Case study: a 72-residue minibinder against ADP-ribose pyrophosphatase from Cyanophyceae

Target, ADP-ribose pyrophosphatase: MWRYAQVLIRLLLRRPLSAVTVIPVLSDGSLVLVKRQDTGQWSLPGGLIDWGETIEITASRELQEETGLRLIKIDRLVGVYSSPDRDPRMHSITISLVVKAEGHLLVGDRQEISQVQAFLPEHLPLGKLSHDHDRQLQDFFRGETIIS
Starting minibinder, the first parent: STEEDIKALKEFLKEASPFILKLVKEEGYSAKDLYRLLFNYASYVFHGNGLLTYDEIKKIIKEAKDEFKAKN

The predicted pose of the binder on its target:
């Protein structure tokens, strides 16, 4: 039985996987990032799309779970990031969204997230984010929609 | 039956746990991502065939993830 679980999990990991990242913007213009417990790196909130969810539902769910914030409105698509080189362990197709968010910051999953913080744009820890999240933020600031 | 399907999913997750640990410890995967993959598979199999509800599957997967995290 466990041999079949291994084969299945490897097969699931080989498929391109759908994911969302969220750039949450507060009313004062601050952007919210989460700090990963395992790496200590700042990252955009986000995760894999669950079966049966729309991108909007995934964005709202991941935002709330990781930051405690409520998604008010999706402002726009920042881009779709699909290169296999973005992560050596899995091939994700990531849809990046900028959203308006409200509420109190709360670490929603202490096992995954060590810290949630709002940053004024000039204080963002650019150059030090997980994966390609620096690029996603830079593309957001450039105001272009990216397909890559 | 619902009871048989709950048992089947739970046994699958128990048998997958050592391999999940290997992926996390040796290959750098996140447990969160792996359990979301398993949730998506279980939803396809069990919900897609009318055997379990999303809420039942979500509860079972969450309990397995929580046990994994507590143990490791």
């Amino acid at each position: 039985m466990w041999r079949y679980a291994q084969v299945l999990i490897r097969l699931l990991l080989r498929r391109p996987l759908s994911a969302v990242t969220v750039i949450p913007v507060l009313s004062d213009g601050s952007l919210v990032l989460v700090k990963r417990q395992d790496t200590g790196q700042w990252s955009l909130p986000g995760g894999l799309i669950d079966w049966g969810e729309t991108i909007e539902i995934t964005a709202s769910r991941e935002l709330q779970e990781e930051t405690g914030l409520r998604l008010i409105k999706i402002d726009r698509l920042v881009g779709v990031y699909s290169s296999p080189d973005r992560d050596p362990r899995m091939h994700s197709i990531t849809i990046s969204l900028v959203v308006k968010a409200e509420g109190h910051l709360l670490v929603g999953d202490r096992q995954e997230i060590s810290q949630v913080q709002a940053f004024l744009p000039e204080h963002l820890p650019l150059g030090k984010l997980s994966h390609d999240h620096d690029r996603q933020l830079q593309d957001f600031f450039r105001g272009e929609t990216i397909i890559s | 039956s619902t009871e048989e399907d709950i048992k089947a999913l739970k046994e699958f997750l128990k048998e997958a746990s050592p391999f999940i640990l290997k992926l996390v410890k040796e290959e750098g995967y996140s447990a969160k991502d792996l359990y979301r993959l398993l949730f998506n598979y279980a939803s396809y199999v069990f919900h897609g065939n009318g055997l379990l509800t999303y809420d039942e599957i979500k509860k079972i997967i969450k309990e397995a993830k929580d046990e994994f995290k507590a143990k490791n």

Every structure here is a computer prediction, and every change in binding is a model's score of such a predicted interface, not a laboratory measurement.

1. The mutant F19Y scores about level with the parent, which is kept. Position 19 lies on the binder's helix 1, where F19 rests against the target's Q6, I9 and R10. Y19 keeps all three contacts and adds a hydrogen bond to R10. The extra polar contact brings no predicted gain, perhaps because the aromatic ring already does most of the work.

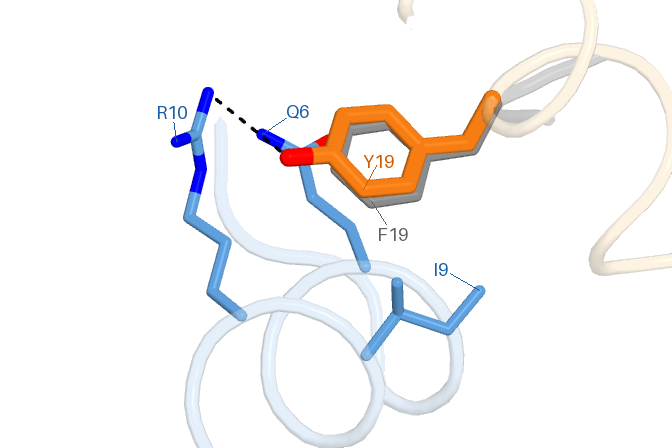
F19Y on the binder, old side chain in gray and new one in orange, with the target's Q6, I9 and R10 in blue. Only one of the repeated predictions is pictured each time, with dashes for its possible hydrogen bonds; the text counts only contacts that most of the models share.

2. The mutant I20L/Y29D scores far below the parent, which stays in place. I20, on helix 1, only grazes the target's I9. Y29, in the loop before helix 2, lies against L13, R89 and M90 and hydrogen-bonds to the backbone of R89. The mutant's placement is too uncertain to read new contacts. Aspartate lacks the aromatic surface that Y29 offers L13 and M90, a likely part of the loss, though the two substitutions are not separated.

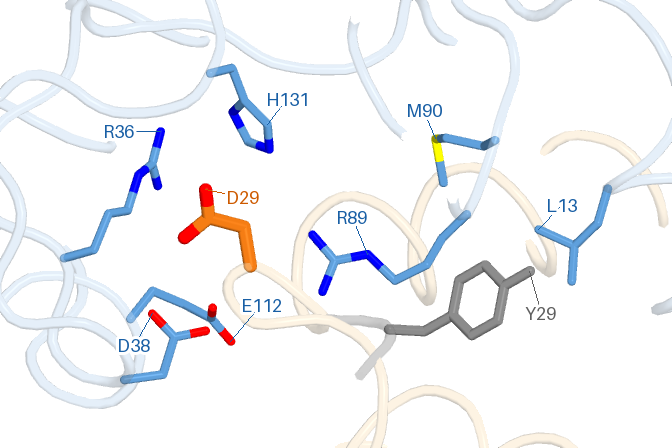
Y29D, with the mutant laid onto the parent's pose, near the target's L13, R89 and M90.

3. The mutant G28E/K32E/L38V is expected to hurt binding, and the parent is retained. In the parent, G28 makes a backbone hydrogen bond to R89, and L38 on helix 2 covers I9. K32, also on helix 2, forms salt bridges with the target's E62 and E66, hydrogen-bonds to the backbone of G46 and touches E112. The mutant has no dependable pose. Glutamate at 32 would probably meet those acids with like charge, but the three substitutions share the result.

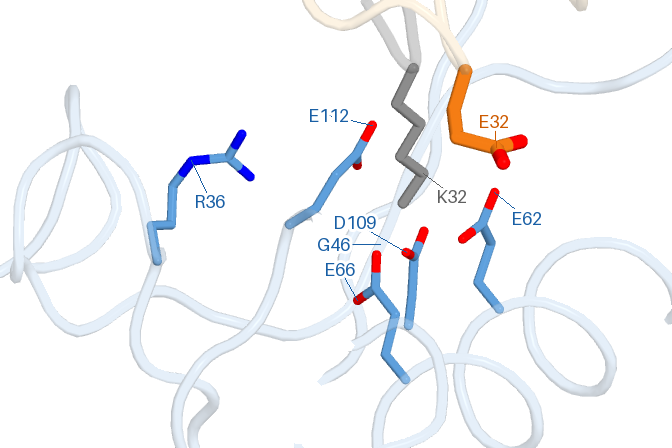
K32E on the binder, with the target's G46, E62, E66 and E112.

4. The mutant Y29F leaves predicted affinity about where it was, so the parent does not change. F29 keeps the contacts with L13, R89 and M90 but loses the hydrogen bond to the backbone of R89, while D33 on helix 2 loses its contact with L48. The near-tie suggests that the ring matters more here than the hydroxyl.

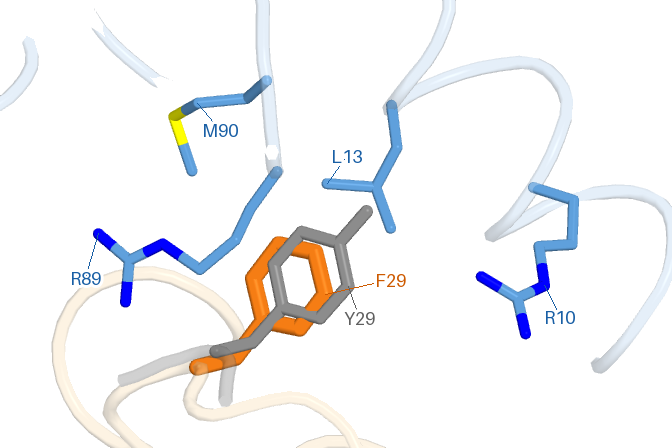
Y29F on the binder, with the target's L13, R89 and M90.

5. The mutant Y41F/H47Y scores above the parent and becomes the new parent. Both positions are on helix 2. F41 holds the same contacts with L8 and L12 as Y41 did, now without a hydroxyl. H47 hardly reaches the target's W51, whereas Y47 rests firmly against it. The new aromatic contact with W51 may contribute, but the pair is tested only together.

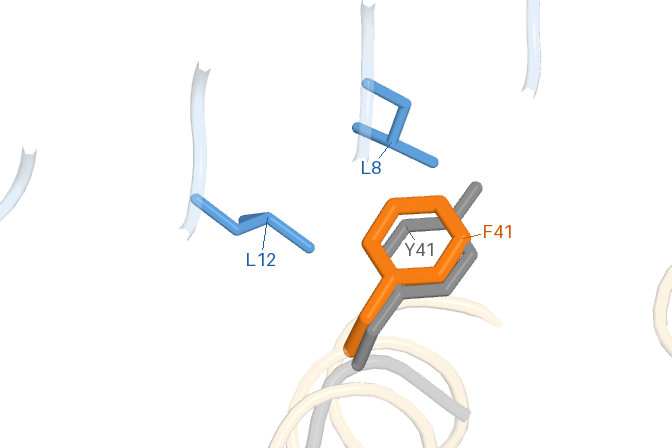
Y41F on the binder, with the target's L8 and L12.

6. With S30L/R36S, predicted affinity rises again, and this mutant is the next parent. S30, in the loop before helix 2, has little contact with E112; L30 lies against both R36 and E112 of the target. On helix 2, the binder's R36 pairs with D50, E62 and E65 but also sits near the target's R61, a like charge. S36 gives up the salt bridges, keeps its contact with L48 and hydrogen-bonds to D50. Relief from the repulsion is one possible reason, though L30 could equally be responsible.

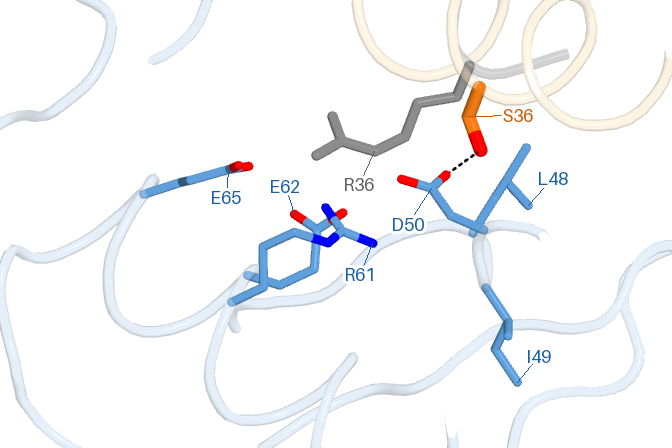
R36S on the binder, with the target's L48, D50, R61, E62 and E65.

7. The mutant K32E/L38Y scores far below the parent, which is carried on. K32 again holds E62 and E66 by salt bridges and G46 by a hydrogen bond to its backbone, and L38 covers I9. Neither new side chain is placed reliably. The reversed charge beside two target acids is a plausible cause; the larger, more polar Y38 cannot be excluded as another.

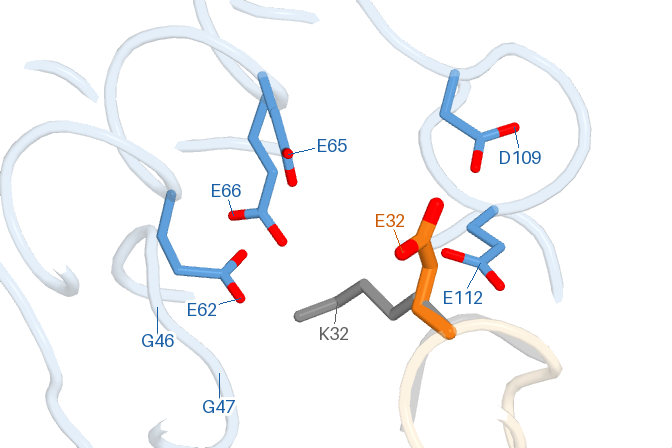
K32E on the binder, now in the mutant with L38Y, near the target's G46, E62, E66 and E112.

8. The mutant A31T/S36R is predicted to bind far worse, and the parent stands. T31, at the start of helix 2, preserves the backbone hydrogen bond to E112. R36 recovers salt bridges with D50, E62 and E65, but loses the contact with L48 and returns to the neighborhood of the target's R61. On helix 3, K69 loses its salt bridge with E112. The like charge at R61 may outweigh the regained pairs, although A31T is not ruled out as a contributor.

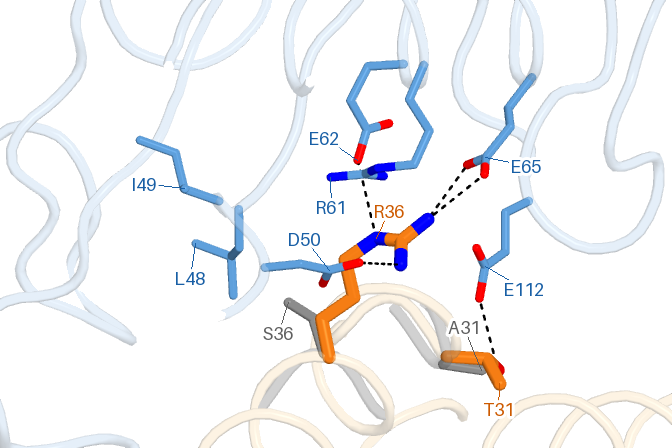
S36R and A31T on the binder, with the target's D50, R61, E62, E65 and E112.

9. The mutant A16L scores below the parent, so it is set aside. A16 on helix 1 makes only slight contact with the target's A5 and I9. L16 presses against both, and contacts also appear from F19 to W2 and from Y44 to W51. The listed contacts therefore do not explain the fall; the bulkier side chain may carry a cost that they do not show.

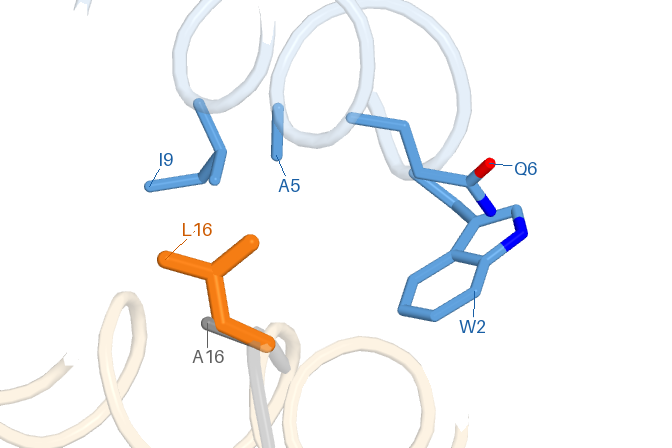
A16L on the binder, with the target's W2, A5, Q6 and I9.

10. The mutant F12I/F19M/N40H falls far below the parent in predicted affinity, and the parent remains. On helix 1, F12 covers A5 and L8, but I12 holds no lasting contact; M19 gains A5 and loses R10. On helix 2, N40 hydrogen-bonds to the backbone of I49 and W51, while H40 merely brushes W51. Lost aromatic surface and lost polar contacts both fit the result, and their shares are unknown.

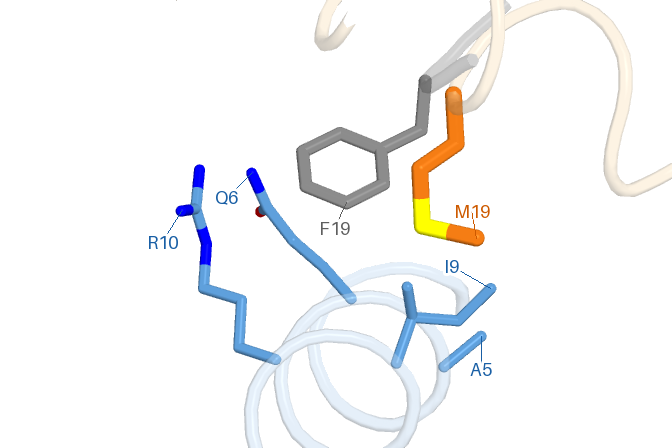
F19M on the binder, with the target's A5, Q6, I9 and R10.

11. The mutant A31H/F39I is expected to hurt binding badly, leaving the parent unchanged. A31 offers a backbone hydrogen bond to E112, and F39, farther along helix 2, lies against D50 and W51. The mutant has no trustworthy pose. Isoleucine cannot supply the aromatic face that F39 turns to W51, which may account for part of the loss.

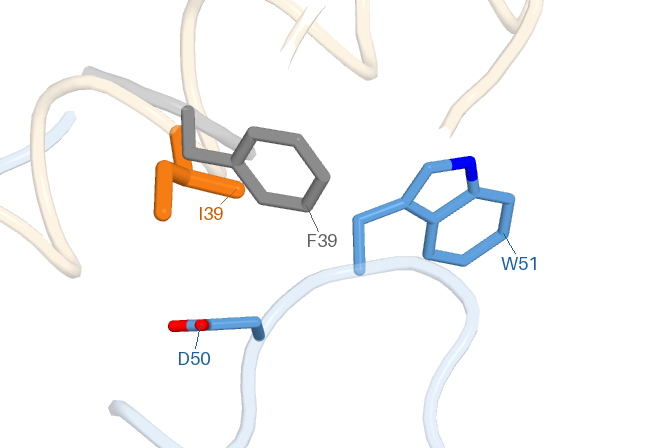
F39I on the binder, with the target's D50 and W51.

12. The mutant S43M scores above the parent and replaces it. Position 43, on helix 2, touches the target's W51 before and after the substitution, though N40 loses its own contact with that residue. As a single substitution, this gain belongs to M43. Its longer, nonpolar side chain probably covers the tryptophan better than serine does.

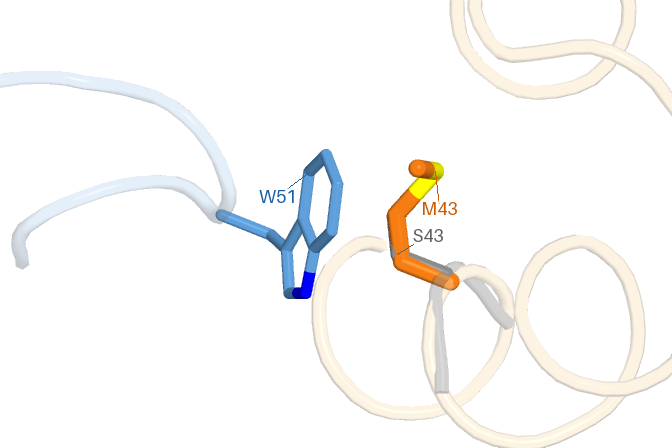
S43M on the binder, beside the target's W51.

13. For E15I/K32N, predicted affinity falls, and the parent is kept. On helix 1, I15 retains the contact with M1 and adds W2. On helix 2, N32 hydrogen-bonds to D109 and E112 but loses the salt bridges with E62 and E66 and the hydrogen bond to the backbone of G46. K69 also loses its salt bridge with E112. Asparagine is neutral, so it cannot replace lysine's charge pairing, a probable factor.

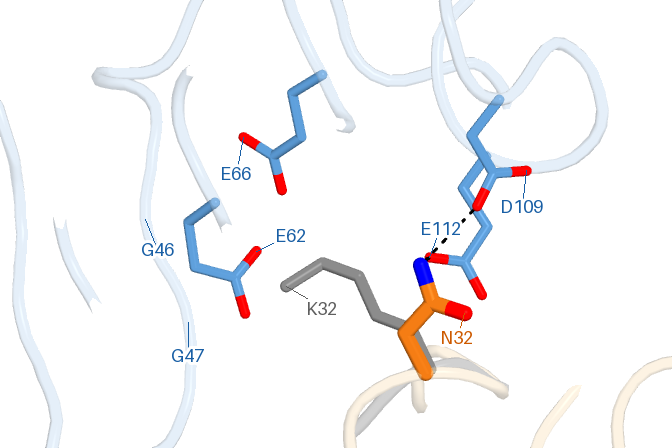
K32N on the binder, with the target's G46, E62, E66, D109 and E112.

14. The mutant Y47F is predicted to do about as well as the parent, which is not replaced. F47 on helix 2 keeps the contact with the target's W51. The hydroxyl seems to matter little here, since either aromatic ring can cover the tryptophan.

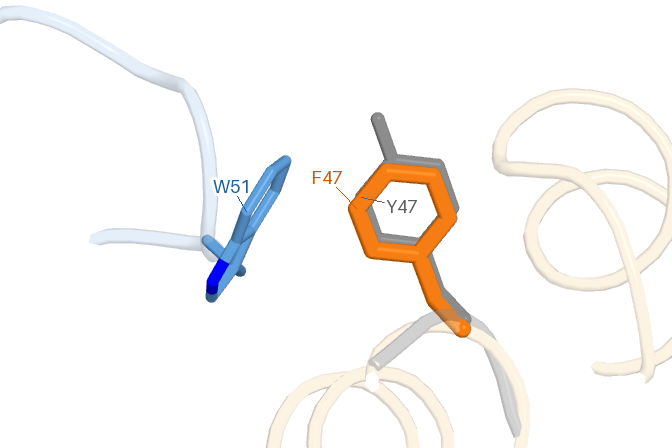
Y47F on the binder, beside the target's W51.

15. The mutant E27K/L30S/K32R scores far below the parent, which continues unchanged. E27, at the end of helix 1, forms a salt bridge with the target's R10; L30 lies against R36 and E112; K32 pairs with E62 and E66. No new contact can be read with confidence. K27 would place a positive charge near R10, a likely penalty. R32 retains the charge of lysine, so charge alone does not condemn that substitution.

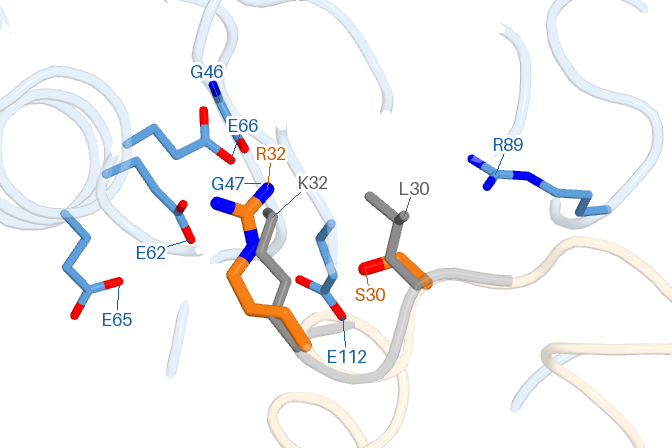
K32R and L30S, with the mutant laid onto the parent's pose, near the target's G46, E62, E66 and E112.

16. The mutant I20M/E27R/K32M drops far below the parent in predicted affinity, and the parent is retained. I20 makes only light contact with I9, but E27 and K32 both hold salt bridges. The new pose is unreliable. R27 would face R10 with like charge, and M32 has no charge to offer E62 and E66; either could hurt, and the trial does not divide the blame.

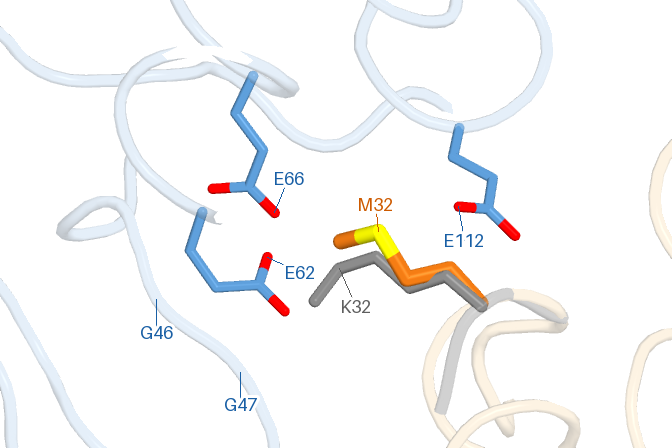
K32M, with the mutant laid onto the parent's pose, near the target's G46, E62, E66 and E112.

17. The mutant K32I/K69R is expected to bind far worse, so the parent stays. I32 touches E112 but loses the salt bridges with E62 and E66 and the hydrogen bond to the backbone of G46. On helix 3, R69 keeps its salt bridge with D109 but loses the one with E112. Placing a nonpolar side chain among acids is a plausible cause, with K69R as a possible partner in the loss.

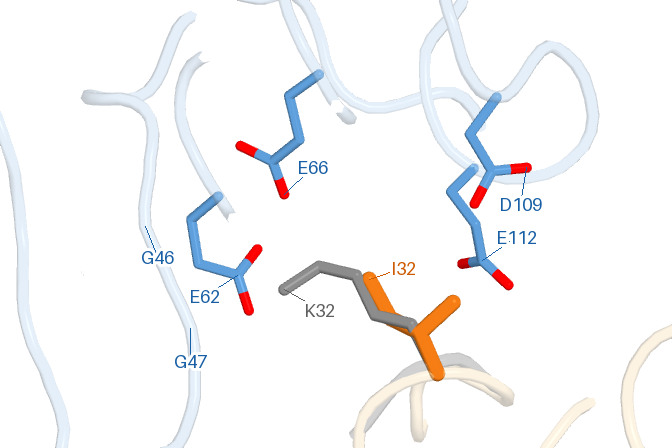
K32I on the binder, with the target's G46, E62, E66, D109 and E112.

18. The mutant Y29F/E56Q/I57V scores above the parent and takes its place. F29 again keeps L13, R89 and M90 while losing the hydrogen bond to the backbone of R89. Positions 56 and 57, on helix 3, have no lasting target contact before or after. Elsewhere, K32 gains contact with E66, L34 loses L13, and D33 comes near E62, a like charge. These contacts do not clearly explain the gain, and the combination leaves its source open.

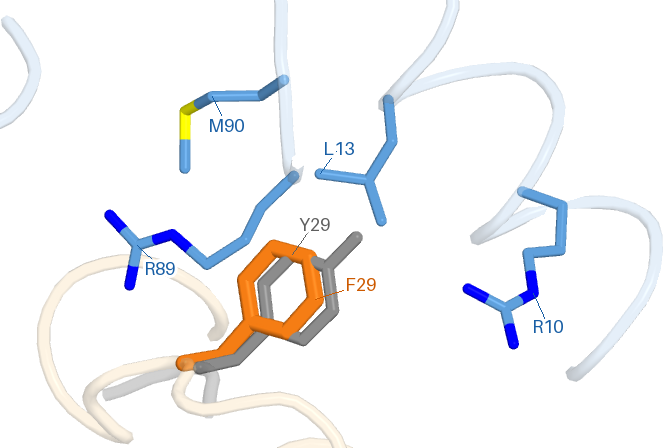
Y29F on the binder, now in the mutant with E56Q/I57V, near the target's L13, R89 and M90.

The overall best is this last mutant, which carries Y29F, S30L, R36S, Y41F, S43M, H47Y, E56Q and I57V. It scores far above the starting design, and its predicted interface is a confident one.

Best design: STEEDIKALKEFLKEASPFILKLVKEEGFLAKDLYSLLFNFAMYVFYGNGLLTYDQVKKIIKEAKDEFKAKN

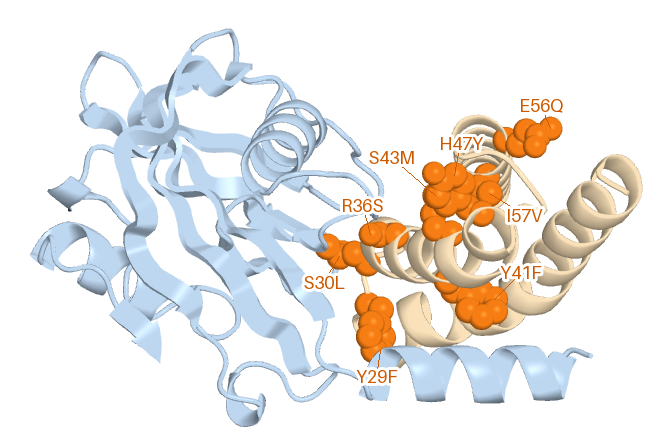
The whole complex of the best design, target in pale blue and binder in pale orange, with the side chains that differ from the start as orange spheres.

What this target wants from a binder, as far as the predictions go, is a nonpolar and aromatic face with a few well-placed charges. Helix 1 meets the target's first helix through F12 and F19; tyrosine is tolerated at 19, while losing both phenylalanines alongside N40 is heavily penalized. Position 29 favors an aromatic ring, with or without a hydroxyl. Around the target's W51, the predictions favor M43, an aromatic residue at 47, and probably F39.

Lysine is the safest choice at 32, beside E62 and E66. Every mutant that replaces it scores lower, including one with arginine, though always alongside other substitutions. E27 similarly suits R10, and mutants with a positive charge there fare badly. At 36, serine appears preferable to arginine near R61, but neither comparison isolates that position.

The predictions advise against acids at 32, like charges facing R10 or R61, and extra bulk at A16. They also caution against counting contacts alone: A16L adds contacts and scores lower, while Y29F loses a hydrogen bond and holds level.